Scientist: The target, an alphaproteobacterial nuclear transport factor 2 family protein, is MSSADVEREALAAVDRYLVALNARNTEAIRDAFNFPHARIGARGTLVRYETPADYRFENFLNTVSADGWDHTKWDRTQVVFASQGKAHVAVDFTRYRKDGSAIGKYFSLYVVTNKDGHWGIQFGSGNGG

The starting minibinder is GSDFYSFNLSGFSPEQQEEFNKLADKFEKFFDKFYDKYFGEGYEDDDDDDDDEDEEEFEKSFQKDLKKLMKMFRKLIELKEKYSQ

Backbone model:
Amino acid sequence: MSSADVEREALAAVDRYLVALNARNTEAIRDAFNFPHARIGARGTLVRYETPADYRFENFLNTVSADGWDHTKWDRTQVVFASQGKAHVAVDFTRYRKDGSAIGKYFSLYVVTNKDGHWGIQFGSGNGG
Amino acid sequence: GSDFYSFNLSGFSPEQQEEFNKLADKFEKFFDKFYDKYFGEGYEDDDDDDDDEDEEEFEKSFQKDLKKLMKMFRKLIELKEKYSQ
């Protein structure tokens, strides 16, 4: 697999997560992940989802609902480095309220893996949860 | 080391590429240890028997390790931006 193919697949997985999240679509979010899926929440909490059934959109919503979250935008994404089956993606992003006001700007590391031909986010860490 | 696909490194000198790859390899090794320590299948967070000092020490260790992990990641981004000129 070429480096361009790895970059394309990793960025596509990260984009699928954004689209699924904004659509509030649990099944599409699960498809954007690889499992076990681990993440570090905004307050530093450790969360692990062993199987797709362990994740629901409400898991995300519980972390952002108090802020009035309506949608997220990726401001910049890039693959910082990768190997044949694993990519480290940096994302700068903004969360918005329904009226278009910004909640805040955030940064995440996403570790995207190729698991049996499926590219998905297997680990996430950032200041946005 | 491992063969890394470091994207947009076409303008790197051999020395710059070696510097980047050494840090990427160091990051990978640190990440594996970090993941095993905090998310490993054999690890489960203790619950009601821990006192506040044990929980506080674990949290401090986690925050220290997380800070180091993210600092290394941001250094890789910095090198990529600097050497892609």

Where do they meet?

Colleague: Mostly on the target's strands, where the binder's three helices cover hydrophobic residues including I40, V80, F81, F107, L109 and F123. Nothing here is measured: structures and outcomes alike come from a prediction model.

Scientist: Binder F7, in helix 1, rests on target S3, E7, V79 and A82. Could F7S weaken the interaction?

Colleague: Unlikely; predicted binding stays similar. Serine trades that packing for a hydrogen bond to target E7, so the ring seems dispensable. The parent sequence stays.

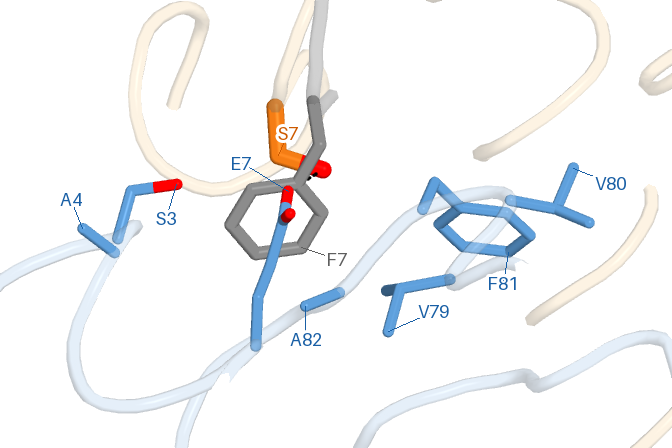
F7S near target S3, E7, V79 and A82, with the old side chain gray, the new one orange and target residues blue. Only one of the repeated predictions is pictured each time, with dashes for its possible hydrogen bonds; the description keeps to bonds found in a majority of the models.

Scientist: In binder helix 3, R74 grazes target F107 and K80 hydrogen-bonds to the backbone of target V79. Is R74K+K80Y a poorer binder?

Colleague: Yes, far poorer in the prediction, with no reliable pose. Tyrosine may fit badly where lysine reaches the strand, but neither mutation can be blamed individually.

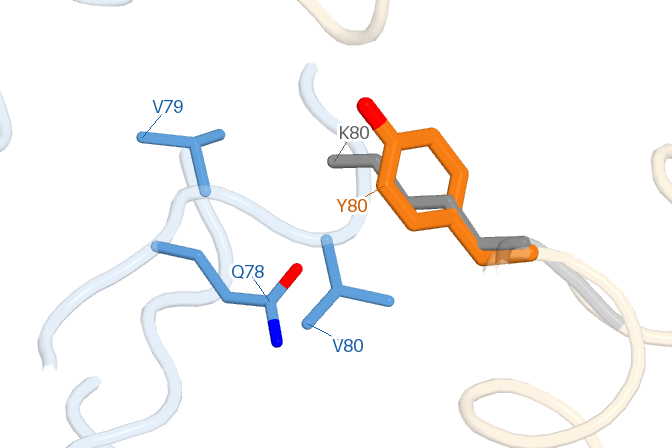
K80Y, overlaid on the parent pose, beside target Q78, V79 and V80.

Scientist: Binder A24, in helix 2, sits against target F81. Will the target be bound less tightly after A24E?

Colleague: Yes, much less tightly, the model predicts. Glutamate still touches target F81, but binder F20 and F27 lose that ring, and binder Y5 loses its backbone hydrogen bond to target A82. A larger, charged side chain probably disrupts this hydrophobic cluster.

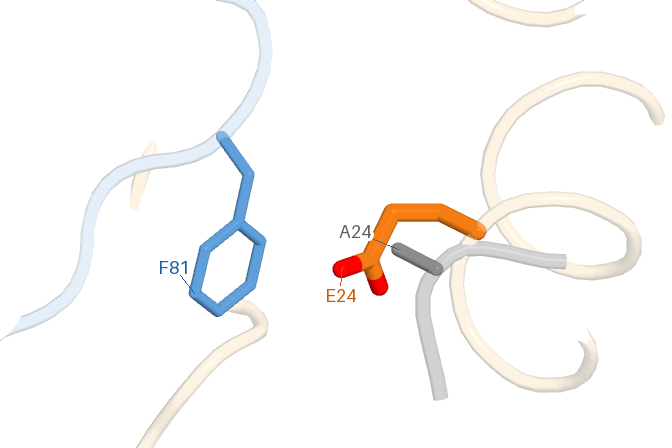
A24E beside target F81.

Scientist: Binder F27, also in helix 2, lies against target F81 and H88. Is F27N favourable or unfavourable?

Colleague: Strongly unfavourable by prediction, leaving no dependable pose. Small, polar asparagine presumably cannot replace a ring against those two rings.

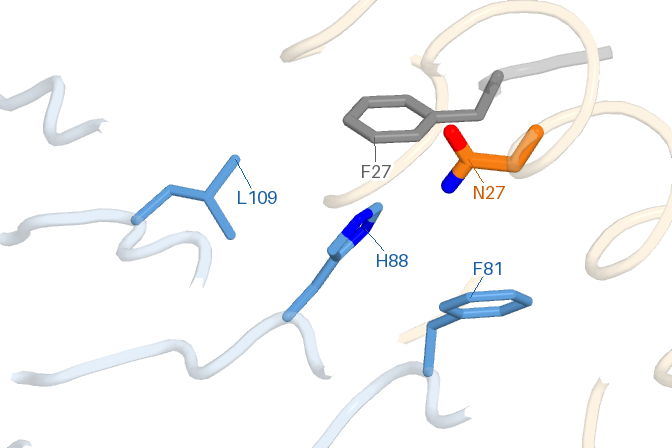
F27N with target F81, H88 and L109.

Scientist: Binder E41, in a loop, lies near the like-charged target E50. Does the design bind better with E41V?

Colleague: No, modelled binding is about the same. Valine removes the charge and makes no lasting contact, suggesting any repulsion matters little.

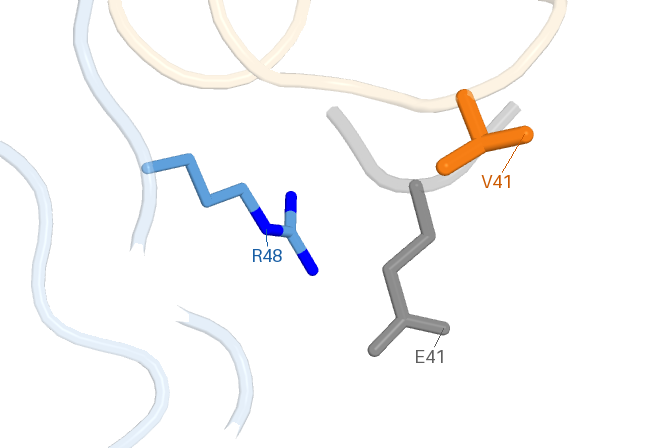
E41V near target R48.

Scientist: Binder F73, in helix 3, nestles among target V80, H88, A90, F107 and L109. Could F73M weaken the interaction?

Colleague: Yes, it is predicted to weaken it greatly, and the pose becomes uncertain. Methionine is hydrophobic too, so this hollow probably needs the ring's broad, rigid shape.

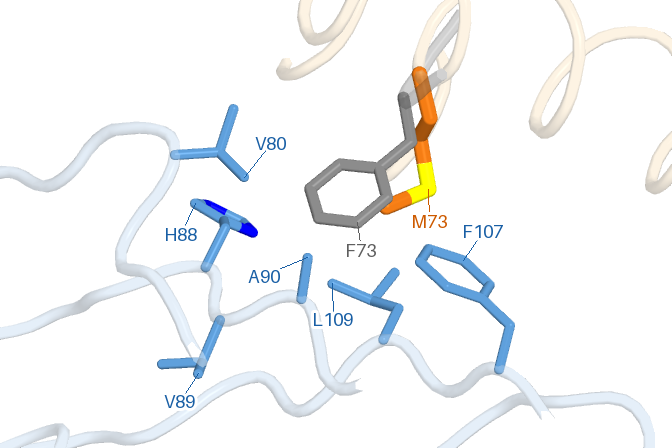
F73M, overlaid on the parent pose, among target V80, H88, A90, F107 and L109.

Scientist: Besides F73 in that hollow, binder helix 3 has E81, salt-bridged to target R76. Is F73N+E81R a poorer binder?

Colleague: Yes, the model rates it far poorer and cannot place it reliably. Asparagine likely underfills the hollow, and arginine would face another positive charge. Their shares cannot be separated.

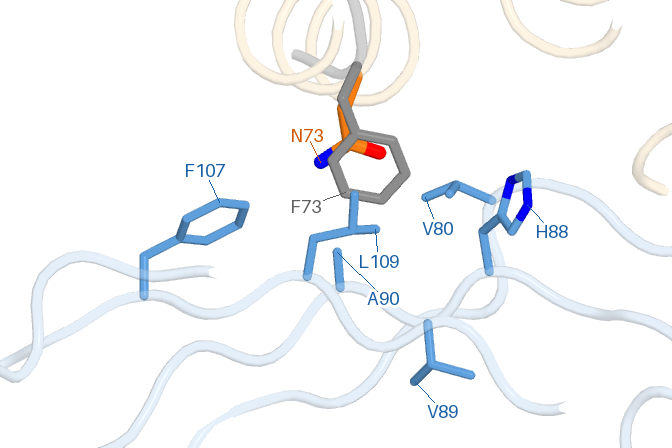
F73N among target V80, H88, A90, F107 and L109.

Scientist: Back to binder F27, against target F81 and H88. Will the target be bound less tightly after F27I?

Colleague: Yes, predicted binding is far weaker, without a trustworthy pose. Since both isoleucine and asparagine fall short, this position seems to need an aromatic ring beyond mere hydrophobicity.

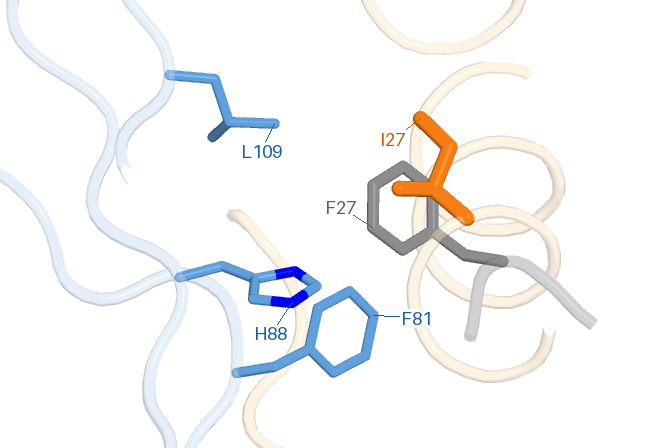
F27I with target F81, H88 and L109.

Scientist: Binder E28, in helix 2, touches target F81, salt-bridges to K86 and hydrogen-bonds to H88. Binder K80 reaches target V79's backbone. Is E28I+K80R favourable or unfavourable?

Colleague: Strongly unfavourable as modelled, with no convincing pose. Isoleucine cannot make glutamate's polar bonds, which may explain it, but the bulkier arginine could contribute.

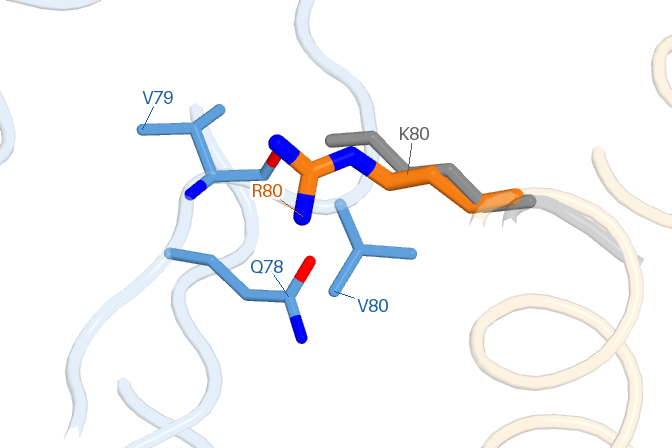
K80R, overlaid on the parent pose, beside target Q78, V79 and V80.

Scientist: Binder F4, in helix 1, leans on target F81. Does the design bind better with F4M?

Colleague: No, about the same is expected. Methionine only brushes target A82 and S83, so this ring apparently contributes little.

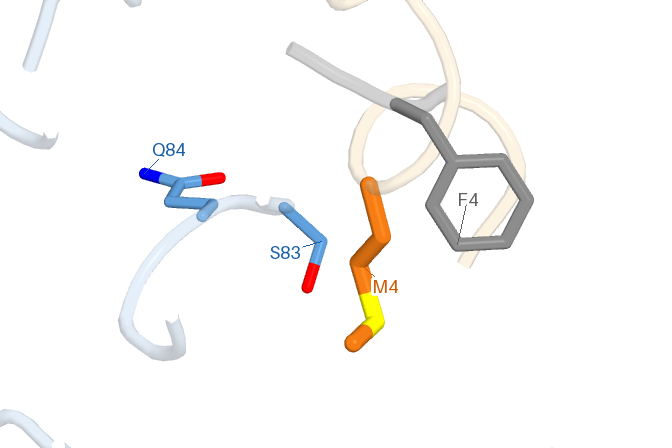
F4M near target S83 and Q84, with the old binder overlaid on the new pose.

Scientist: Binder S6, in the same helix, just skims target F81. Could S6V weaken the interaction?

Colleague: Unlikely; computed binding stays similar. Valine finds no steady partner, consistent with a peripheral position. The starting design remains the parent sequence.

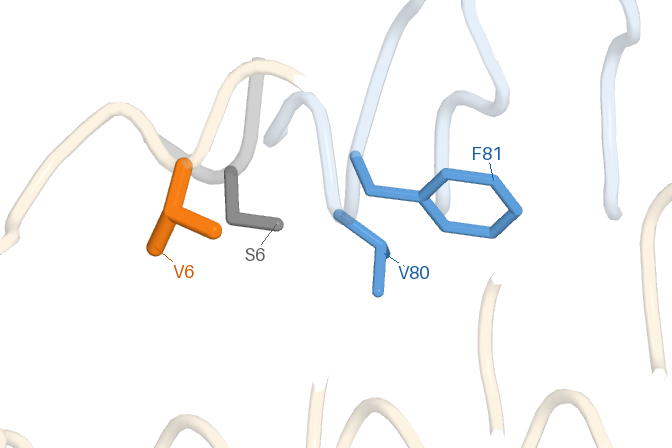
S6V near target V80 and F81.

Scientist: Binder N8, in helix 1, has no steady contact, while L66, in helix 3, touches target I40. Is N8I+L66Y a poorer binder?

Colleague: No, it is a better binder by prediction and becomes the parent sequence. Isoleucine packs against target V80 and F81, while tyrosine keeps I40 and reaches S125. Both plausibly bury more surface, though neither earns the credit alone.

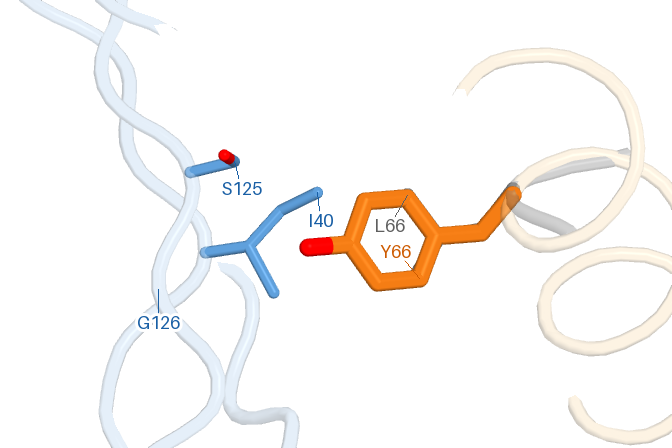
L66Y beside target I40, S125 and G126.

Scientist: In this parent sequence, binder F27 rests on target F81. Will the target be bound less tightly after F27Y?

Colleague: No, more tightly, according to the model. Tyrosine packs against target F81 and H88 and hydrogen-bonds to H88, although binder I8 and F20 lose some packing. Keeping the ring while adding a hydroxyl likely suits the histidine. This candidate becomes the parent sequence.

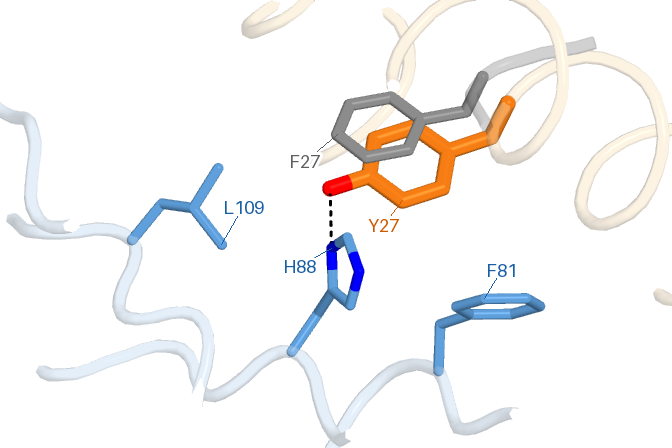
F27Y with target F81, H88 and L109.

Scientist: The binder's loop residue E41 now has no steady contact. Is E41D favourable or unfavourable?

Colleague: Neither; it looks neutral in the prediction and is not kept. Aspartate forms a salt bridge with target R48, but such pairs may gain little when competing with water.

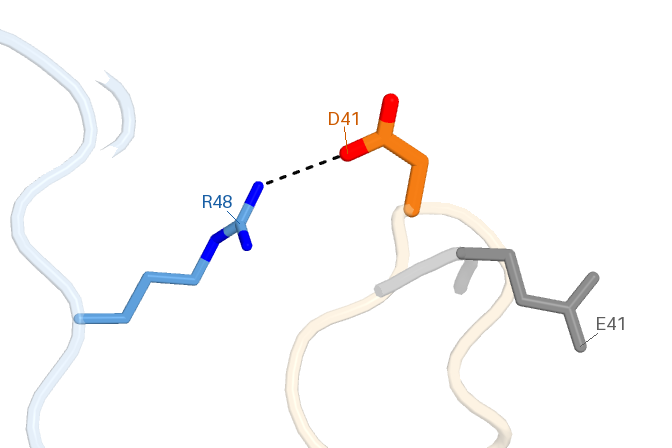
E41D beside target R48.

Scientist: Binder D47, also in the loop, likewise has no regular partner. Does the design bind better with E41D+D47Y?

Colleague: No, expected binding is about the same. The bridge to target R48 appears again, while tyrosine settles on nothing, probably leaving its ring unused. The parent sequence stays.

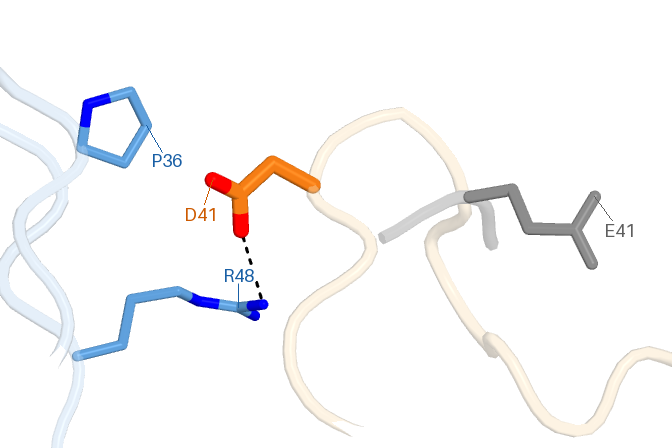
E41D near target P36 and R48, with the old binder overlaid on the new pose.

Scientist: Neither binder D25, in helix 2, nor D47 steadily touches the target. Could D25E+D47Y weaken the interaction?

Colleague: Yes, the prediction is weaker binding. Neither new residue makes a lasting contact. Some helix 1 contacts vanish while others appear, which does not clearly explain the loss. D47Y is tolerated alongside E41D, so D25E is suspect, but it is not isolated.

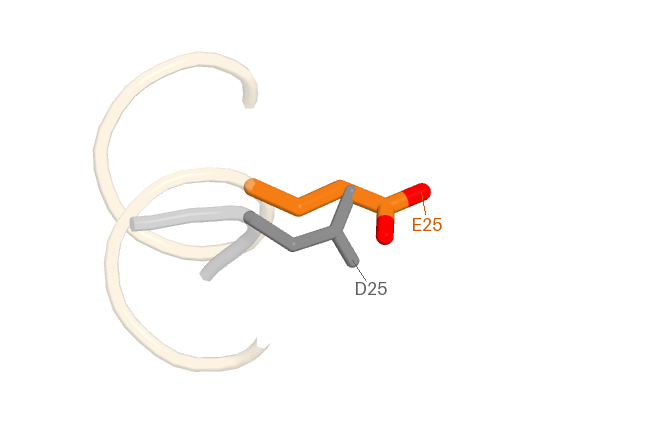
D25E, with no target residue close enough to be drawn.

Scientist: Which design comes out best overall?

Colleague: The one carrying N8I+F27Y+L66Y, with a confidently modelled interface and better predicted binding than the start: GSDFYSFILSGFSPEQQEEFNKLADKYEKFFDKFYDKYFGEGYEDDDDDDDDEDEEEFEKSFQKDYKKLMKMFRKLIELKEKYSQ

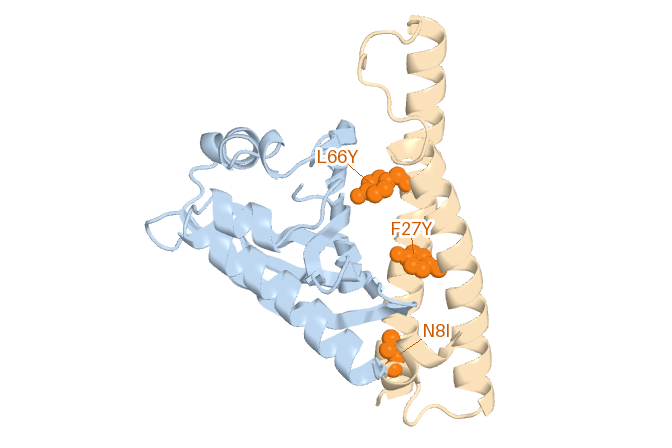
The final complex, with the target pale blue, the binder pale orange and side chains that differ from the start as orange spheres.

Scientist: What does this target want from a binder?

Colleague: The predictions favor aromatic rings against its strands: phenylalanine at binder position 73, in the hollow by target V80, F107 and L109, and tyrosine at 27, hydrogen-bonded to target H88. Binder A24 seems best kept small and uncharged against target F81. Binder I8 and Y66 help as a pair, while F31, F39, F62, M70 and I77 supply further hydrophobic packing whose importance is untested.

The predictions argue against losing the ring at 27 or 73, or placing glutamate at 24. Binder E28, K80 and E81 are prudent to keep, though that evidence comes only from paired mutations, and even changes without direct contacts can cost something. The substitutions tried at binder positions 4, 6, 7 and 41 make little predicted difference, even when they add a hydrogen bond or salt bridge.